# Nanobody recognition of dihydrofolate reductase

The target was dihydrofolate reductase from Actinomycetes.

Target sequence: MPTHVRLVWAQGNDVAGKGAAIGRDNTIPWRVPEDLARFKELTLGHPVIMGRKTWDSLPPRFRPLPGRTNIVVTRNPDWSAEGALVARSVDAALALADDDSVSVIGGGEIYRAAMEHATELCVTEIDVDVEEADAFAPGIGPEWTVAEAGEWQTSTTGIRYRFVDHTR

Starting nanobody (both chains numbered sequentially): QVQLQESGGGLVQPGGSLRLSCAASGSTSGIGVMGWYRQPPGKQREWVATITRSLKANYADSVKGRFAISRDNAKNTVYLQMNDLKPEDTAVYYCNAFFLLADSWGQGTQVTVSS

Folding the sequences together gives this model.
Amino acid sequence: MPTHVRLVWAQGNDVAGKGAAIGRDNTIPWRVPEDLARFKELTLGHPVIMGRKTWDSLPPRFRPLPGRTNIVVTRNPDWSAEGALVARSVDAALALADDDSVSVIGGGEIYRAAMEHATELCVTEIDVDVEEADAFAPGIGPEWTVAEAGEWQTSTTGIRYRFVDHTR
Amino acid sequence: QVQLQESGGGLVQPGGSLRLSCAASGSTSGIGVMGWYRQPPGKQREWVATITRSLKANYADSVKGRFAISRDNAKNTVYLQMNDLKPEDTAVYYCNAFFLLADSWGQGTQVTVSS
Repeated sequence: MPTHVRLVWAQGNDVAGKGAAIGRDNTIPWRVPEDLARFKELTLGHPVIMGRKTWDSLPPRFRPLPGRTNIVVTRNPDWSAEGALVARSVDAALALADDDSVSVIGGGEIYRAAMEHATELCVTEIDVDVEEADAFAPGIGPEWTVAEAGEWQTSTTGIRYRFVDHTR
Repeated sequence: QVQLQESGGGLVQPGGSLRLSCAASGSTSGIGVMGWYRQPPGKQREWVATITRSLKANYADSVKGRFAISRDNAKNTVYLQMNDLKPEDTAVYYCNAFFLLADSWGQGTQVTVSS
């Protein structure tokens, strides 16, 4: 069983006020290369856990994500994919992870299911207003402590962002 | 796999115009943001413009008011209309398509602005 369970996501501002936006139309409505670099830094060399919709959103060349054991959570007993381990739940996915550290990379349902196991939340705050967001980050309850909050920076794409890490 | 095919580069005089096109083909369903980047001679690649699936465009300060990005979602094609071209716009222009946690890049098209 991993002793370090890290949820990794980037979030924008939901204009409708429903929460923190993590997607629209099964896509990411911003490009912040610095966040992609951060994601690789945090996850490379350790297992990643994702839902089937998240797996399907990766381009085929990056299914699986290289340098990482890919574990896909789905309730479909007949689902399989080359390069993925399959689990029926987040608990089962954690049991399949053969590493002390594991990263949960989405989507929203998987983040919420993994929250009870999470030891770190590695959040990128993206200062972009997202209209018609259809995927949202889990709520961050008061039991979480901000371990580090980076300064707001400007991406090479002109978008403001910062990294905020939470622990418990 | 996703392939990005660029076209429309060439030689143009200062004050002229060019229109770049980039069509994405293959497994395109996950494409979010598309955009244009350029690498001037002897310099690093720099951002020019991006456009979301909802058609929200953003531009580098150096091109605002002169360049216009547009997108046809049905064709998975992004365009860059470049007006009032200047010698400093000389570069290889690259198309980018951004997926969840991944990029695809075109091979680049040369734009040369010279009198």

Nothing was measured: all structures and effects described here were computed.

## 1. L101Q

The predicted effect of L101Q was to weaken binding. In the starting design, L101 of the nanobody's CDR3 rested against target F39 and L58, whereas the glutamine could not be placed with confidence. A polar amide was probably a poor match for this hydrophobic patch, and the starting design remained the reference.

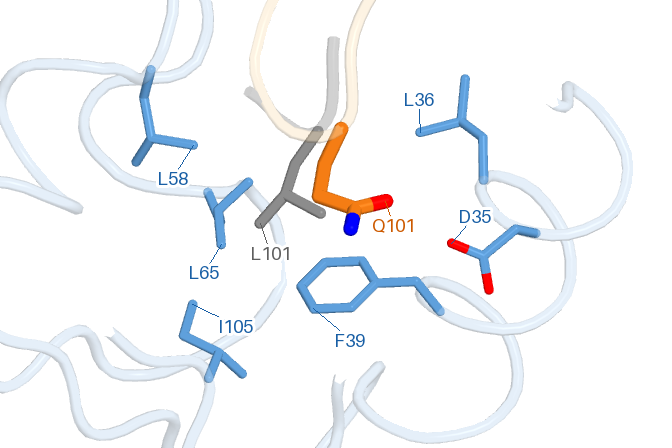
L101Q near target F39 and L58, with the old side chain in gray, the new one in orange and target residues in blue. Throughout, dashed lines are the polar contacts of just the one model drawn; the text goes by what most predictions agree on, which may be fewer bonds.

## 2. L100I

With L100I, predicted binding improved greatly. The CDR3 leucine had touched target I28, T54, S57 and L58. Isoleucine kept all but T54, and a hydrogen bond from binder S54 to target R24 also disappeared. These losses did not explain the gain, although branching at the β-carbon may have steadied the loop. This design became the reference.

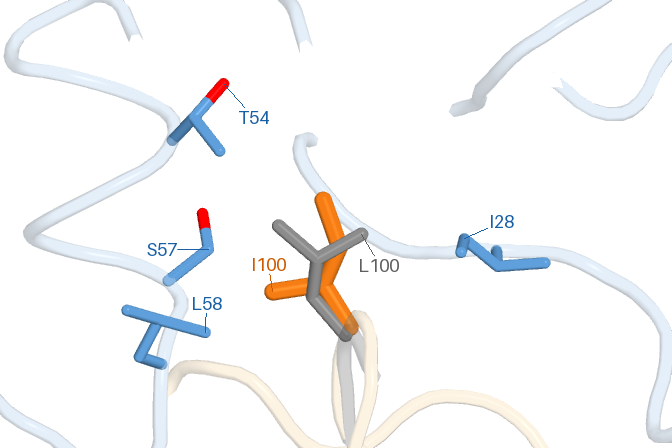
L100I with target I28, T54, S57 and L58.

## 3. L101I

The L101I design showed a large loss in computed affinity. Isoleucine retained the leucine's contacts with target F39 and L58 and added L65, so the contacts alone did not account for the loss. The β-branching that may have helped at the preceding position perhaps strained the loop here. Leucine was kept.

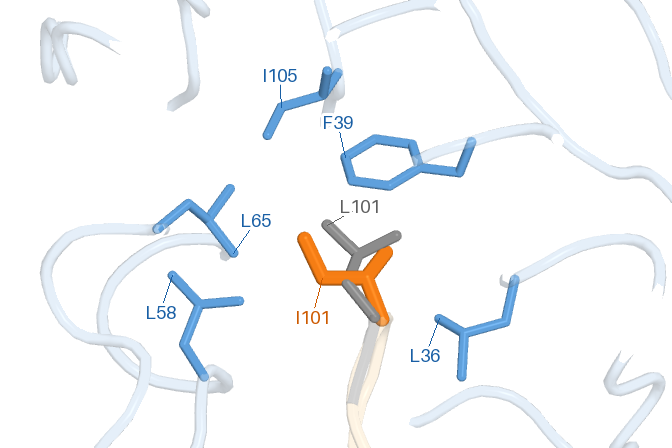
L101I with target F39, L58 and L65.

## 4. L101F

Calculations indicated that L101F was roughly neutral toward complex formation. Phenylalanine reached target L65 and I105 as well as F39 and L58, but the wider contact brought no evident advantage, and the reference stood. Together, the designs at this position suggested a need for a hydrophobic side chain without a β-branch.

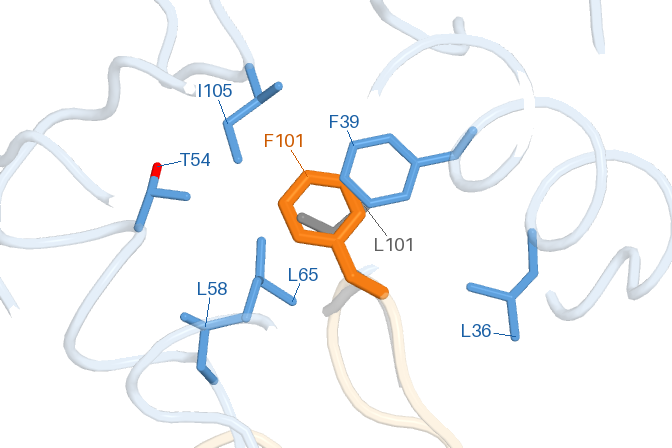
L101F with target F39, L58, L65 and I105.

## 5. T52D

Owing to T52D, the modelled complex strengthened. The CDR2 threonine had only grazed target P29, whereas aspartate formed a salt bridge with target R24. Binder K56 also gained a hydrogen bond to the backbone of target D129. Giving the arginine an oppositely charged partner was the likely source of the benefit. This design, carrying L100I + T52D, became the reference.

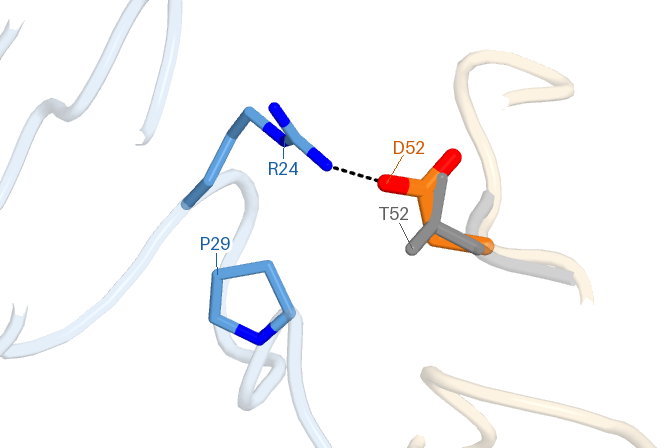
T52D with target R24 and P29.

## 6. F98G

For the F98G design, predicted affinity fell relative to the reference. F98, in CDR3, had lain against target I28, W30 and R31. Glycine made no lasting contact, and the bond from binder K56 to target D129 was lost. Removing the ring presumably left this surface uncovered and may have loosened the loop. The mutation was dropped.

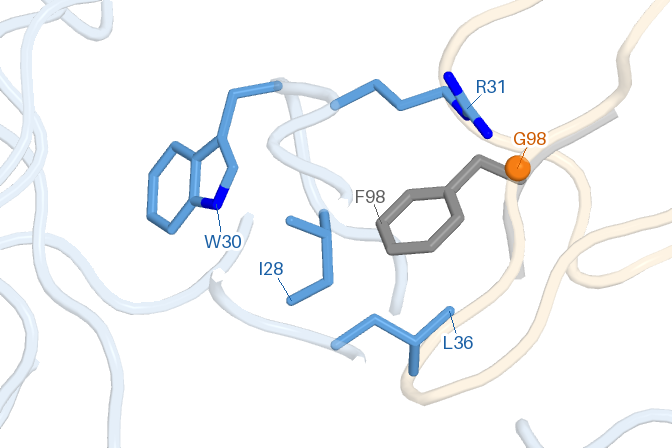
F98G with target I28, W30 and R31.

## 7. F98Y

F98Y was predicted to weaken binding. Tyrosine touched the same target residues as phenylalanine, I28, W30 and R31, so the contacts offered no explanation. One possibility was that the added hydroxyl gave up water without finding a hydrogen-bond partner. Phenylalanine stayed.

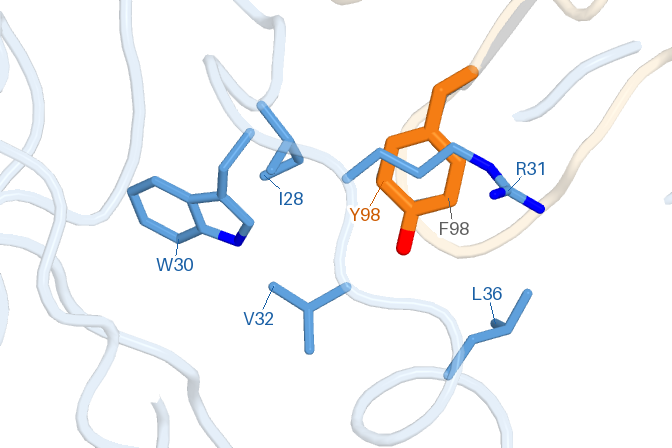
F98Y with target I28, W30 and R31.

## 8. A102Y

With A102Y, computed binding deteriorated sharply. Tyrosine, like the CDR3 alanine, contacted target P59 and F62. However, the backbone of binder D103 lost its hydrogen bond to target R61, which instead touched and hydrogen-bonded to binder Q1. The bulky ring may have disturbed a close fit between the two loops, and alanine was retained.

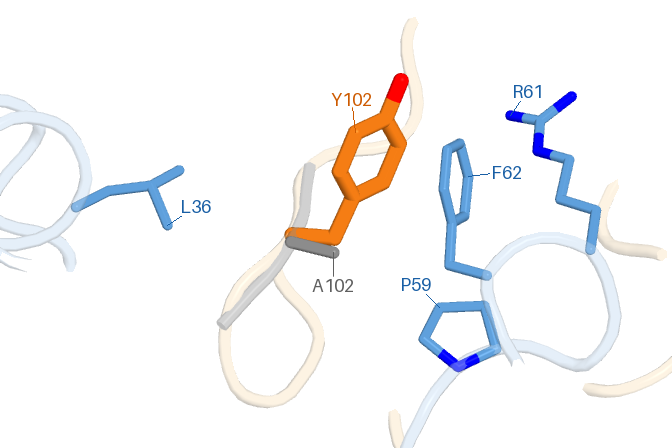
A102Y with target P59, R61 and F62.

## 9. D103F

The D103F design suffered a large loss in predicted affinity. D103, in CDR3, had formed a salt bridge with target R31 and a backbone hydrogen bond to target R61. The position of the phenylalanine was uncertain. An uncharged ring could not replace the salt bridge, which probably contributed to the loss. The reference was unchanged.

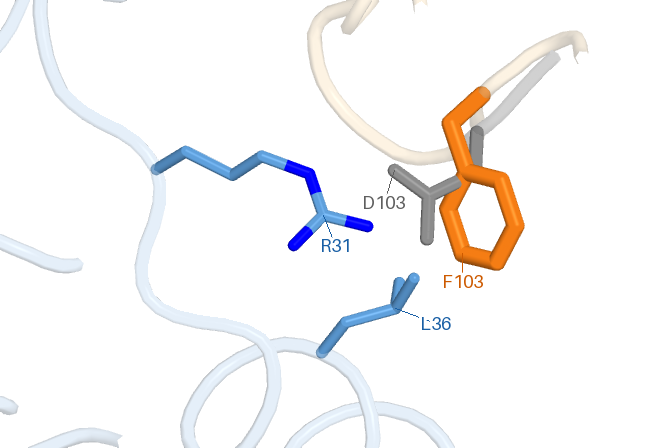
D103F with target R31 and L36.

## 10. G30R

According to the calculations, G30R had little effect on complex formation. The CDR1 glycine had merely brushed target T27 and S57. Arginine lay against target N26, D56 and S57, hydrogen-bonding to S57 and to the backbone of D56. The cost of desolvating and ordering a long side chain may have offset these interactions. The mutation was not carried forward.

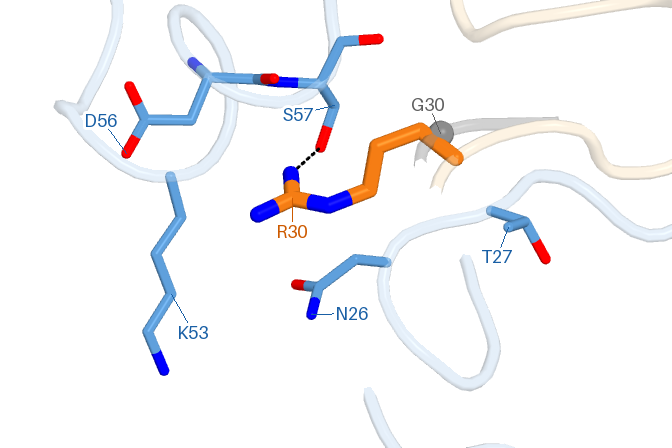
G30R with target N26, T27, D56 and S57.

## 11. D103E

With D103E, the modelled complex weakened. Glutamate preserved the salt bridge to target R31 and the backbone bond to R61. It added a contact with target L36, while binder L101 reached target I105.

Elsewhere, binder W47 lost contact with target G158, binder F98 with target I28, and binder K56 with target D129. The extra methylene may have shifted the nanobody, suggesting that length mattered as well as charge. Aspartate was kept.

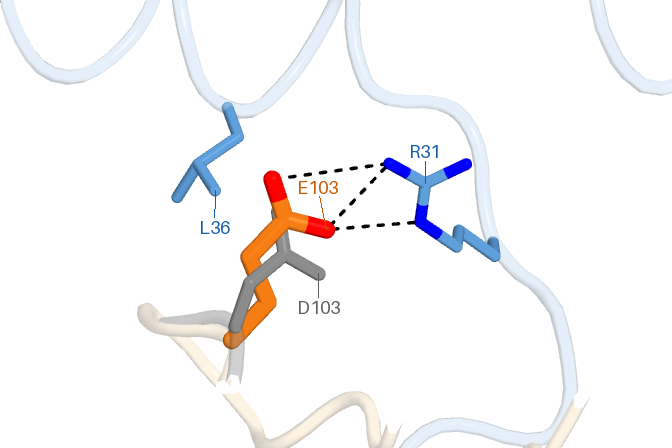
D103E with target R31 and L36.

## 12. S29T

For the S29T design, predicted affinity stayed about level. The CDR1 serine had skimmed target T27, and threonine made equally marginal contact with target D56 and S57. The added methyl group apparently found little to engage, and the reference stood.

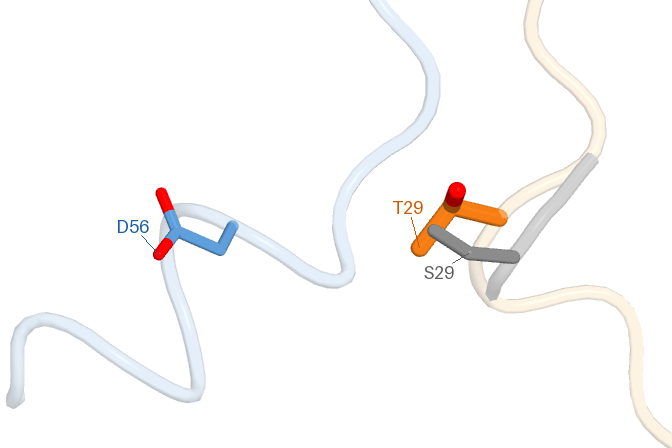
S29T with target D56.

## 13. S104T

S104T left computed binding essentially as it was. The CDR3 serine had made only slight contact with target R61, whereas threonine hydrogen-bonded to it. Such a bond may be worth little when it replaces bonds to water. Serine was retained.

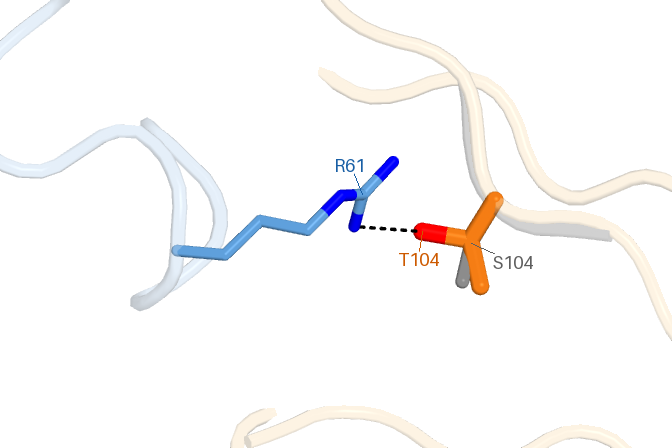
S104T with target R61.

## 14. I100T

With I100T, predicted binding persisted almost unchanged. Threonine kept the contacts with target I28 and S57, lost L58, and gained a hydrogen bond to S57, which may have compensated. Because threonine and isoleucine are both β-branched and leucine is not, shape seemed to matter more here than hydrophobicity. Isoleucine remained in the reference.

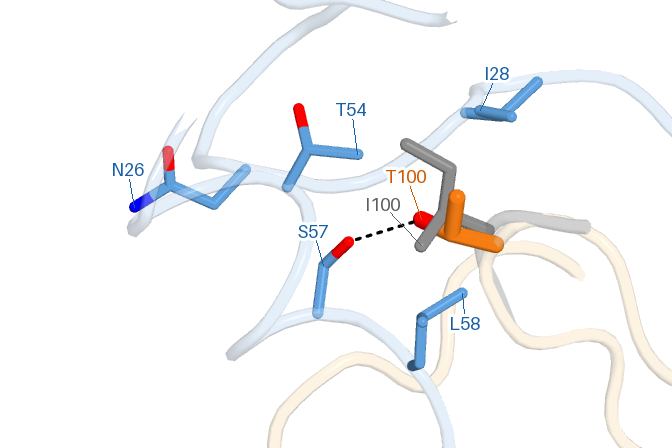
I100T with target I28, S57 and L58.

## 15. F98D

The F98D design showed a loss in computed affinity. Aspartate lay against target R31 and formed a salt bridge with it, but gave up the ring's contacts with I28 and W30. Binder I100 also lost target L58, although binder S54 regained its hydrogen bond to target R24.

With binder D103 already serving R31, another acid was probably worth less than the nonpolar contact it replaced. Phenylalanine, which was kept, had been preferred to glycine, tyrosine and aspartate alike.

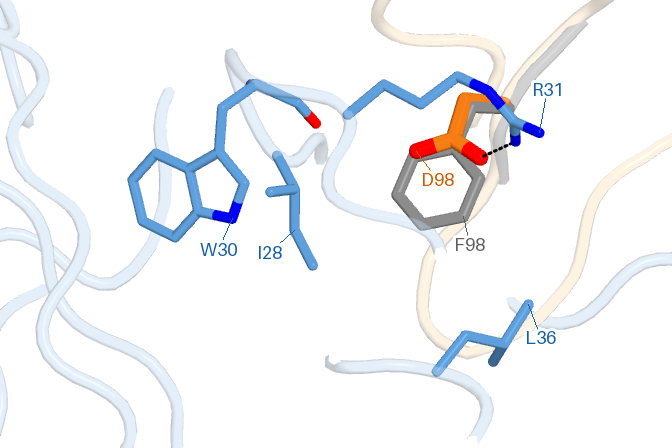
F98D with target I28, W30 and R31.

## 16. S29G

Calculations indicated that S29G was about neutral toward complex formation. Glycine made no steady contact with the target, but the serine had only skimmed T27. As with threonine, the result suggested that this side chain contributed little, and the reference was retained.

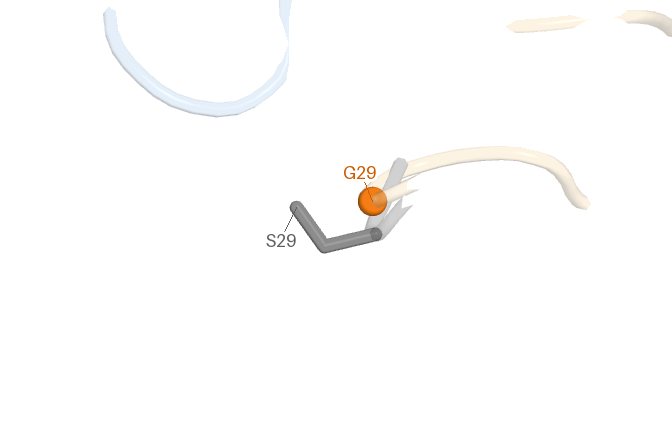
S29G, with no target residue near enough to be drawn.

## 17. S54L

Owing to S54L, the predicted complex strengthened. In the reference, this CDR2 serine had made only glancing contact with target R24. Leucine settled against target R24, E131 and E132. Although these residues are charged at their tips, their methylene groups offer nonpolar surface, which the leucine plausibly covered. The mutation was carried forward.

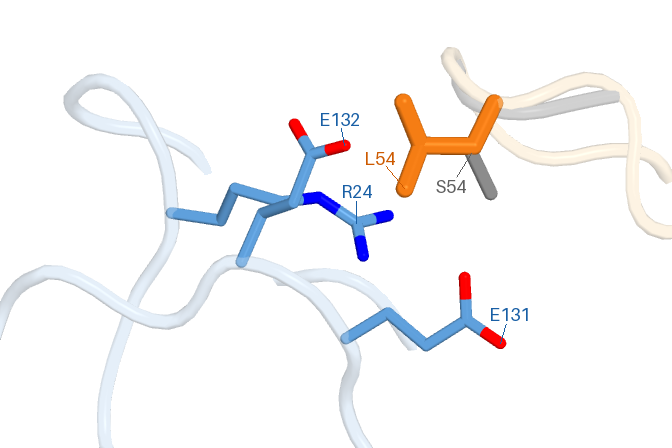
S54L with target R24, E131 and E132.

## The resulting design

The best design combined T52D + S54L + L100I. It was predicted to bind far better than the starting nanobody, and its interface was modelled with confidence.

Final sequence: QVQLQESGGGLVQPGGSLRLSCAASGSTSGIGVMGWYRQPPGKQREWVATIDRLLKANYADSVKGRFAISRDNAKNTVYLQMNDLKPEDTAVYYCNAFFILADSWGQGTQVTVSS

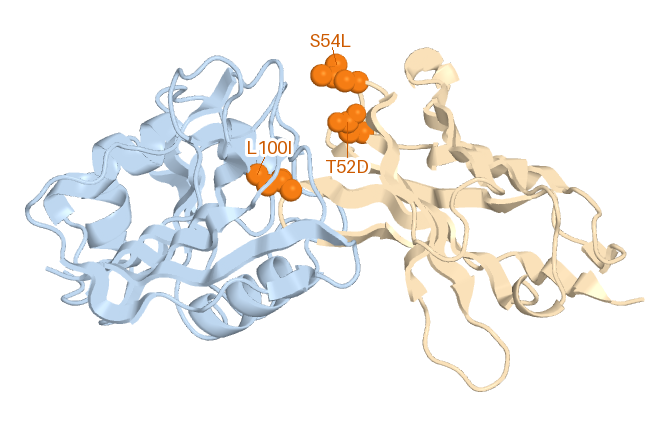
The final complex, with the target in pale blue, the nanobody in pale orange and the side chains that differ from the start as orange spheres.

## What the target wants from a binder

The predictions favored a closely fitted CDR3. Binder position 98 did best with phenylalanine against target I28, W30 and R31. Position 100 preferred a β-branched residue, isoleucine or threonine, beside target I28 and S57. Position 101 accepted leucine or phenylalanine against target F39 and L58, and position 102 favored small alanine over tyrosine beside target P59 and F62.

Two target arginines were best met by aspartates: R31 by binder D103, and R24 by binder D52 in CDR2. Nearby, binder position 54 favored leucine against target R24, E131 and E132. Other contacts came from positions that were never varied, including binder Y37 and N96 hydrogen-bonding to target R31, binder R53 pairing with target D25, and binder W47 resting on target T156 to G158.

The predictions argued against glutamine or isoleucine at binder position 101, a bulky ring at 102, and removing the ring or adding polarity at 98. They also disfavored lengthening or removing the acid at 103. The mutations tried at binder positions 29, 30 and 104 made little difference, even when they added hydrogen bonds, so extra contacts alone were a poor guide to predicted affinity.